# Swaps in a minibinder against a MAGE domain-containing protein

The target was a MAGE domain-containing protein from Nitrososphaerota.

Target sequence: MSGEESFSRRLMIAATMLLFKSHRRPGVRGWELKHRLGKNYMRVIDALNSRLKQLGLEIKTVFEEGEENNFDRARFYVVLSHPLTMSDLVAAGWRIDEVAALSITLSILSSRGGKAPLRDVLEVLETKFPKWKAETYLERAIRRGYIERLEDDVLTIGWRTKVEVEQKALLKAVLEAHEEKEIRSD

Starting binder: MSFKEQMKAFMNNPSLRAMLARLARRLKKNGDSKEAKDFVKAMEDFEKNRDDDDKAERVPKSLLRLIMSA

The predicted pose of the binder on its target:
Amino acid sequence: MSGEESFSRRLMIAATMLLFKSHRRPGVRGWELKHRLGKNYMRVIDALNSRLKQLGLEIKTVFEEGEENNFDRARFYVVLSHPLTMSDLVAAGWRIDEVAALSITLSILSSRGGKAPLRDVLEVLETKFPKWKAETYLERAIRRGYIERLEDDVLTIGWRTKVEVEQKALLKAVLEAHEEKEIRSD
Amino acid sequence: MSFKEQMKAFMNNPSLRAMLARLARRLKKNGDSKEAKDFVKAMEDFEKNRDDDDKAERVPKSLLRLIMSA
């Protein structure tokens, strides 16, 4: 078996781990990749990233706080190289009011240092949406990883938002699209 | 969780579907490889019937082949 086939197999393993691992678990740890790919796993990740970039995707590395450049403890996520537009989200089945609900929730969390009680968030959403919609949209945001539900029903910013905030444009585009829609509907 | 269940869960993420739809649109215009055409077909078939588990499963499989062919 040639070295090219061995590297190709490791590339396939990396792609499978990063793309198809359970979507409920945030990212893949560097030590998990190292265990499957070997000590030089970052060479495999870099090669995979080059291929992903040709497809408009990329691998984002998020380091543990205080452990910058410690790749083994970092988390690796596949993300879009360019932010999704409102049109992209609607085409994928996001409702415009669902995007608005997420934007409101993220704004509340941001204004309160990143955490707020579930009850407080629902109270605000219910001024804009029927109770059943507010609950449904918030539950979906939690399931999708944009919002995280902690003990005692405290909400915080979820792993997906943290990754996408580093790609600032997606969050900003979602918020701006909501504001433009409200102005036009007046 | 079985591989089939993982692939179905993969396709239940709307942000990921939006990403894949944008990729499919680009490849329909510019992609001439077998793998690109297979991925575009898999996405089109999935969009026609999102409840069909077999079609949902084809998308991540064709995506992996596309990545490996690059």

All structures and outcomes here were computed predictions, untested by experiment.

Mutant 1. L64I and M68Q changed binder helix 4, where L64 had touched target M12 and F20, and M68 target L11, M12 and R51. Relative to the starting design, the first template, the swaps made a poorer predicted binder. Neither new side chain reached target M12, and Q68 also left L11, suggesting that this greasy patch needed covering.

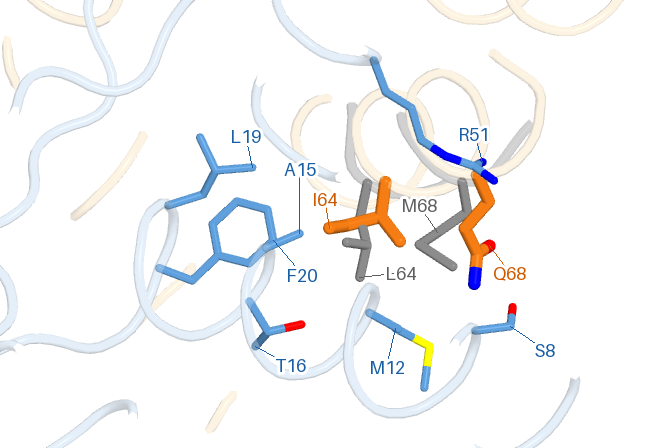
L64I and M68Q near target M12, F20 and R51, with old side chains gray, new ones orange and target residues blue. Dashes in these pictures mark polar contacts in a single prediction; the discussion ignores those that don't recur across predictions.

Mutant 2. Q6M replaced a helix 1 glutamine that grazed target F20, and R22I a helix 2 arginine that bonded to target D88 and the H82 and P83 backbone. The pair left the predicted hold far tighter and became the template. The binder shifted, settling M6 against target T16 and F20, and I22 against target L80, D88 and A92. Added nonpolar burial probably helped, though neither swap was tested alone.

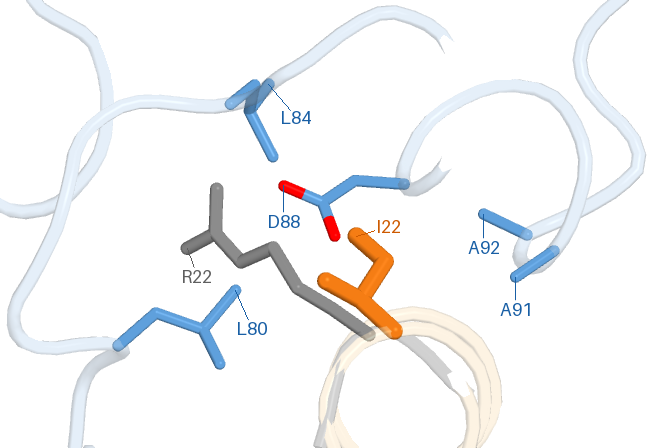
R22I near target L80, D88 and A92, with the old binder laid onto the new pose.

Mutant 3. M6Q, A9G and I22A altered two residues lying against target F20 and the isoleucine against target L80, D88 and A92. Per the model, they lowered affinity greatly. Q6 and G9 made no lasting contact and A22 kept only target D88, so nonpolar packing apparently suffered on both helices.

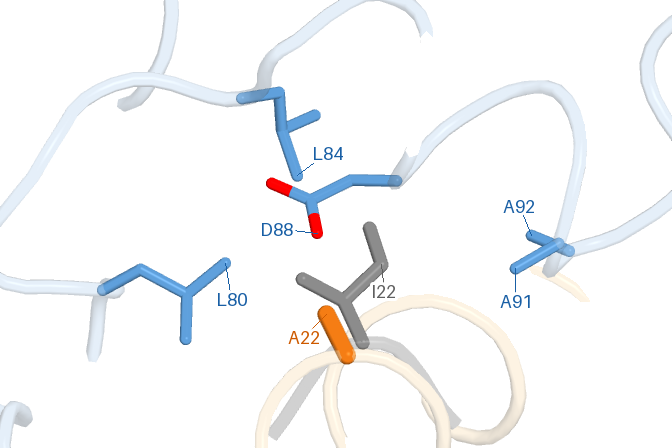
I22A beside target L80, D88 and A92.

Mutant 4. M1N and A70Q changed the binder's ends, where M1 had touched target T16 and F20, and A70 target R51. They left an about equally good predicted binder, and the template stayed. N1 lost its contacts while Q70 reached target Q54 and L55. Either the ends mattered little or the changes offset each other.

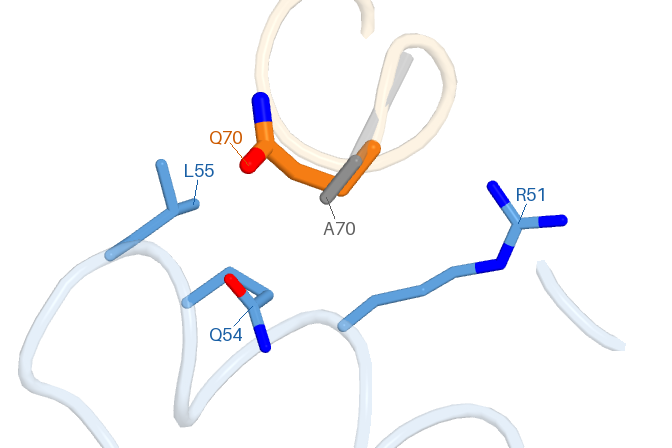
A70Q beside target R51, Q54 and L55.

Mutant 5. A9G, S15G and A70L replaced residues touching, respectively, target F20, R144 with R160, and R51. Of template and mutant, neither was the clearly better predicted binder. G9 scarcely reached the target and G15 lost the hydrogen bond to target R144, while L70 added target L55. These contacts seemed minor or interchangeable.

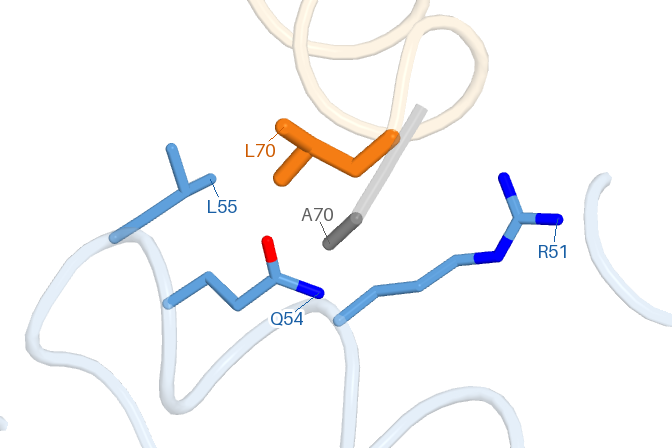
A70L beside target R51, Q54 and L55.

Mutant 6. L16S replaced a helix 2 leucine resting on target L19 and F20, and M68L a methionine spanning target S8, L11 and M12. Relative to the template, they made a poorer predicted binder. S16 lost contact, and the L68 side chain kept only target L11. A small polar residue and a shorter, branched one probably covered less nonpolar surface.

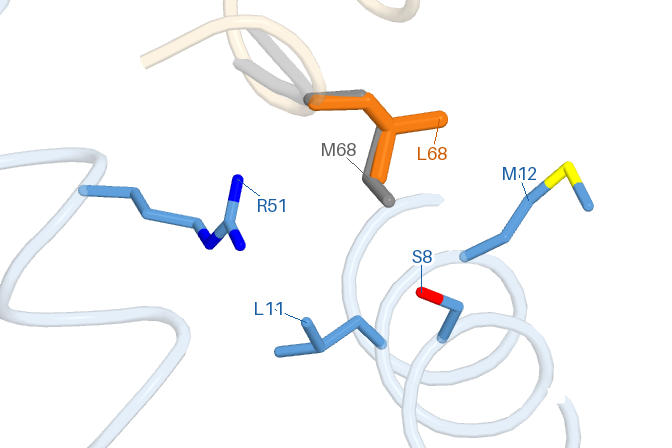
M68L near target S8, L11 and M12.

Mutant 7. L27Y, L63F and L64K replaced leucines that, respectively, grazed target L55, touched L19, and covered M12 and F20. They left the modelled hold far looser. Both aromatic residues gained contacts, but K64 lost target F20. A charge in this greasy patch was a plausible cause, although crowding by the rings could have contributed.

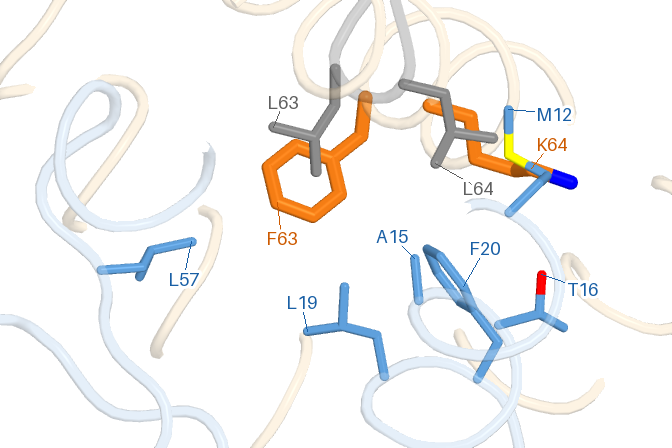
L64K and L63F near target M12, L19, F20 and L57.

Mutant 8. F10H and L64E changed two residues resting on target F20, the second also on M12. Per the model, they probably lowered affinity. H10 only brushed target F20 and E64 kept only M12, suggesting that polar side chains were poor partners for the target's phenyl ring.

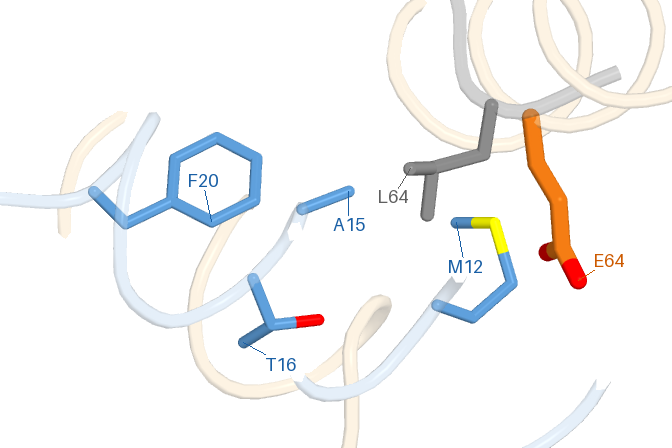
L64E near target M12 and F20.

Mutant 9. R26H replaced a helix 2 arginine bonded to target H82, P83 and D88, while L63Y and M68Y changed residues against target L19 and the S8, L11 and M12 patch. They left a far weaker predicted binder. The model could not place it reliably, so no contacts could explain the loss.

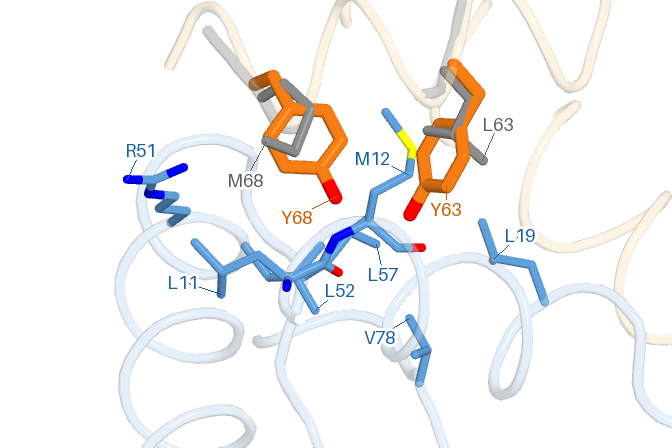
M68Y and L63Y with target L11, M12, L19 and R51.

Mutant 10. L16N, P60R and A70G replaced residues touching, respectively, target L19 with F20, F20, and R51. Of the two designs, the better predicted binder was the template. N16 lost contact, R60 met target M12 instead of F20, and G70 only skimmed target R51. As in mutant 6, a polar residue at binder position 16 may have cost useful packing.

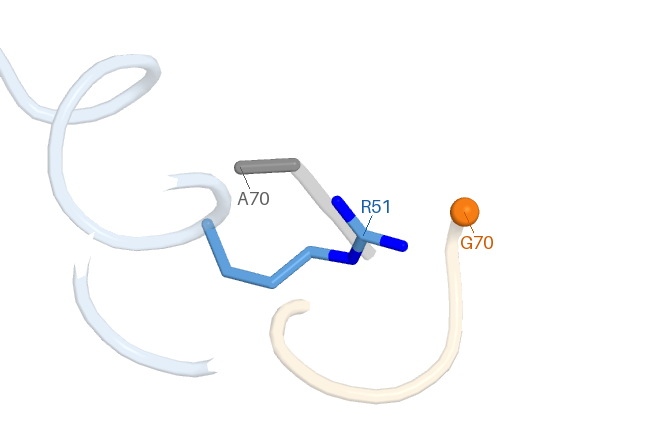
A70G near target R51, with the old binder laid onto the new pose.

Mutant 11. F10Y and L64Y changed two partners of target F20, and S69P a helix 4 serine grazing target R51. Relative to the template, they made a poorer predicted binder. Y64 gained packing and hydrogen bonds with target T16, but binder M68 lost its backbone bond to target R51. Proline may have distorted the helix end, or the bulky Y64 displaced it.

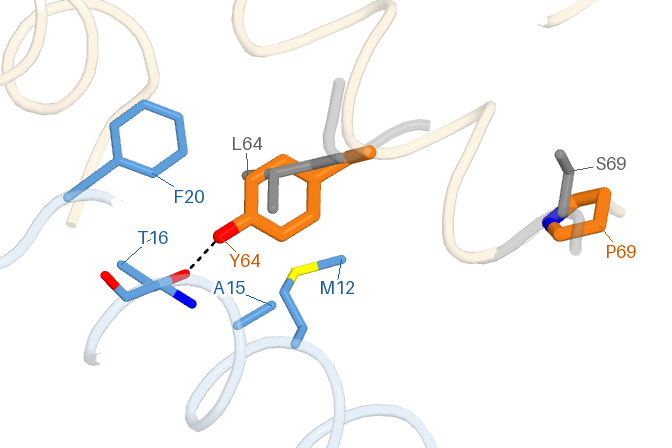
L64Y and S69P with target M12, A15, T16 and F20.

Mutant 12. P60V and A70L replaced residues against target F20 and R51, respectively. They left the predicted hold about as it was. V60 kept target F20 and L70 added Q54 and L55, while binder L63 slipped off target L19. Valine, compact and nonpolar, seemed an adequate substitute for proline.

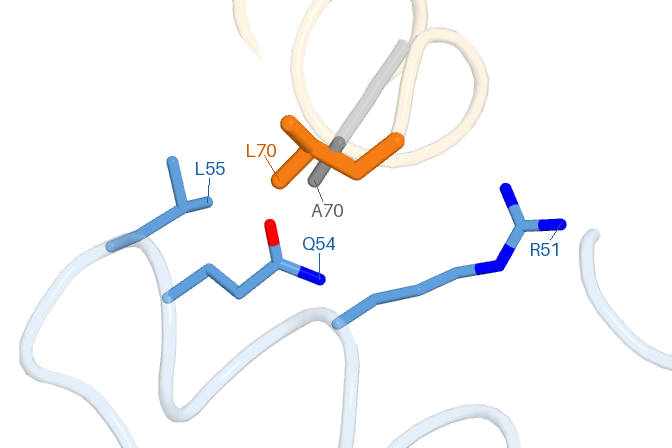
A70L with target R51, Q54 and L55.

Mutant 13. F10V and P60L changed two contacts with target F20, and R26H the arginine bonded to target H82, P83 and D88. Per the model, they probably reduced affinity. L60 still met target F20, but V10 hardly did, and H26 lost the arginine's bonds. Shorter reach at either position could explain the decline.

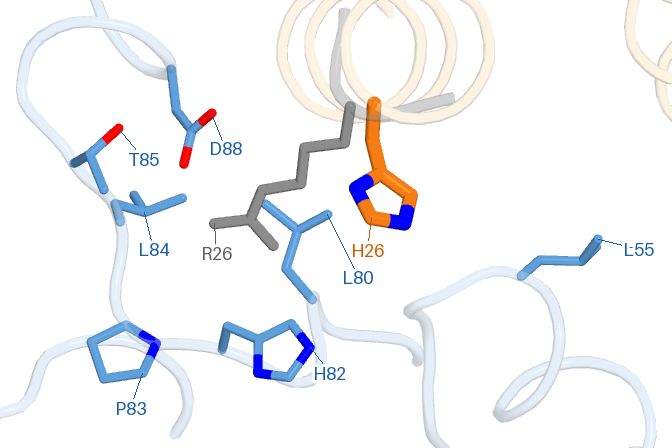
R26H near target L55, H82, P83 and D88.

Mutant 14. M19W, L23I and K29H changed helix 2, where M19 had nestled among target L57, V78, V79 and L80, L23 had touched target L57, and K29 had been free. They left a weaker predicted binder. W19 traded target V79 for L19, which binder L63 lost, while the other swaps changed contacts little. Tryptophan may have been too bulky.

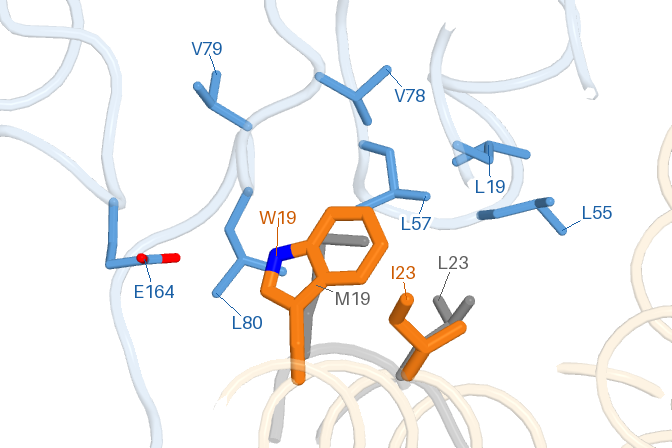
M19W and L23I near target L19, L57, V78 and L80.

Mutant 15. L23F and R26Y replaced the leucine on target L57 and the arginine bonded to target H82, P83 and D88. Neither template nor mutant emerged as the better predicted binder. F23 added target L55, whereas Y26 lost the arginine's bonds. Either those bonds were dispensable or the extra packing compensated.

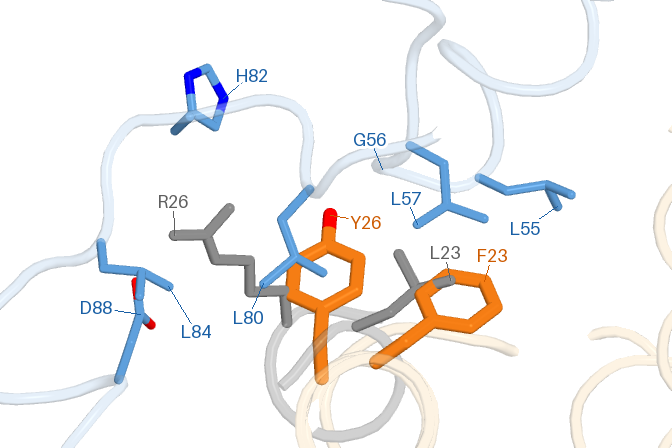
R26Y and L23F near target L55, L57, H82 and D88.

Mutant 16. A9K, A18Y and M19G replaced an alanine on target F20, another grazing target A92, and the methionine against target L57 and V78 to L80. Relative to the template, they made a poorer predicted binder. Y18 gained a hydrogen bond to target Y146, but K9 lost contact and G19 kept almost none. Glycine probably left a cavity and may have loosened the helix.

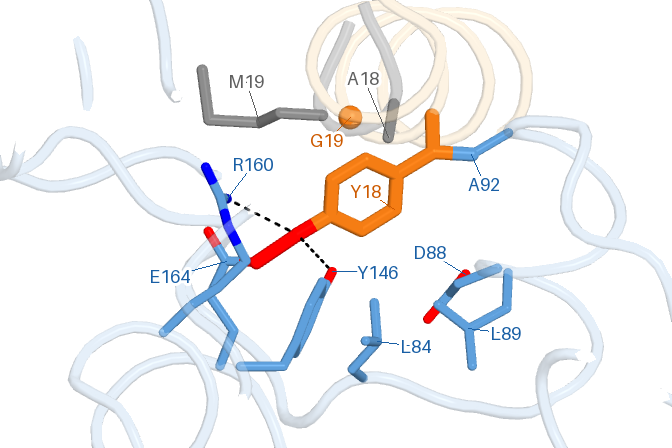
A18Y and M19G with target A92, Y146 and R160.

Mutant 17. M19K and I22K changed two residues packed around target L80, and R25Y one touching target A91. They left the computed hold looser. K19 formed a salt bridge with target E164 and K22 with target D88, but binder R26 lost its own bridge and Y25 found no partner. The new ion pairs probably did not repay the cost of burying charges.

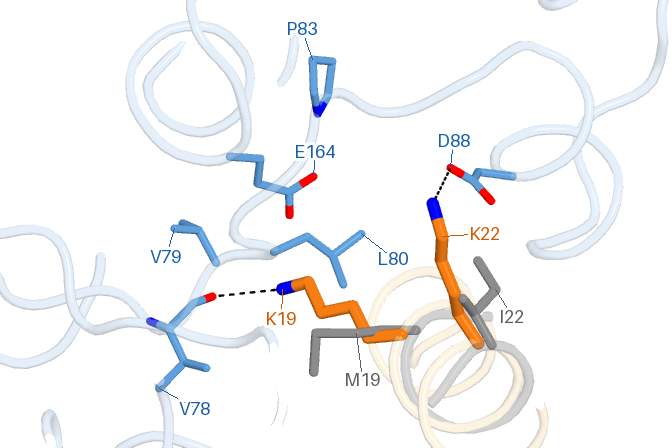
M19K and I22K near target L80, D88 and E164, with the old binder laid onto the new pose.

Mutant 18. A18N, R25H and A70L replaced residues that, respectively, grazed target A92, touched A91 and touched R51. Per the model, they probably boosted affinity, and all were kept. N18 hydrogen-bonded to target W94 and Y146, H25 bonded to target S87 and lay against D88 and A91, and L70 added target L55. Since A70L had appeared in two neutral mutants, the new polar contacts were the likelier source, though no swap was isolated.

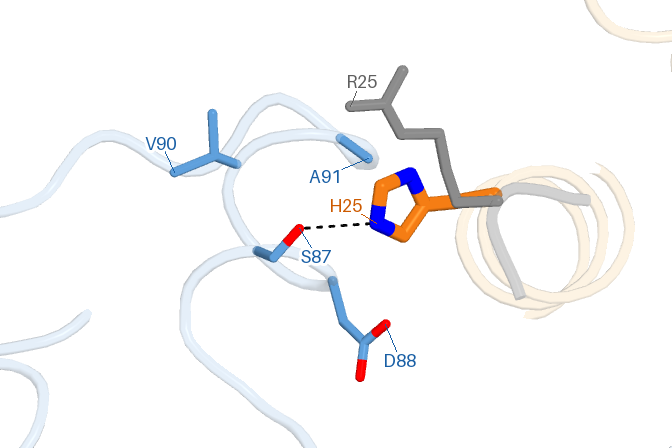
R25H near target S87, D88 and A91.

The best design was mutant 18, which carried Q6M, A18N, R22I, R25H and A70L and was predicted to bind far better than the start.

Final binder: MSFKEMMKAFMNNPSLRNMLAILAHRLKKNGDSKEAKDFVKAMEDFEKNRDDDDKAERVPKSLLRLIMSL

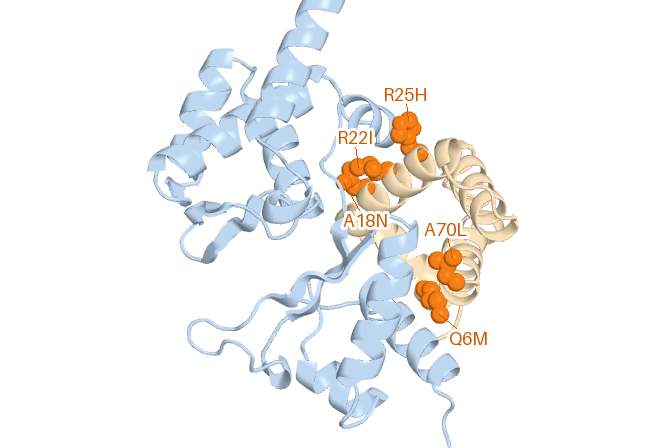
The final complex, with the target pale blue, the binder pale orange and side chains that differ from the start as orange spheres.

The predictions favored nonpolar cover over two target regions. Binder M6, F10, L16, P60, L63, L64 and M68 covered the helix bearing target M12, L19 and F20, while binder M19, I22 and L23 covered the strands around target L57 and L80. Medium-sized aliphatic side chains appeared best at binder positions 6, 16, 19, 22, 64 and 68. Beside this core, the predictions favored hydrogen-bonding residues at binder positions 18 and 25, facing target W94, Y146 and S87. Binder positions 1, 15 and 70 seemed tolerant.

Because swaps always came in groups, blame remained an inference. Still, the predictions favored avoiding charges at binder positions 19, 22 and 64, small polar residues at 16, glycine or tryptophan at 19, and aromatic rings at 63 and 64, even where these brought new contacts.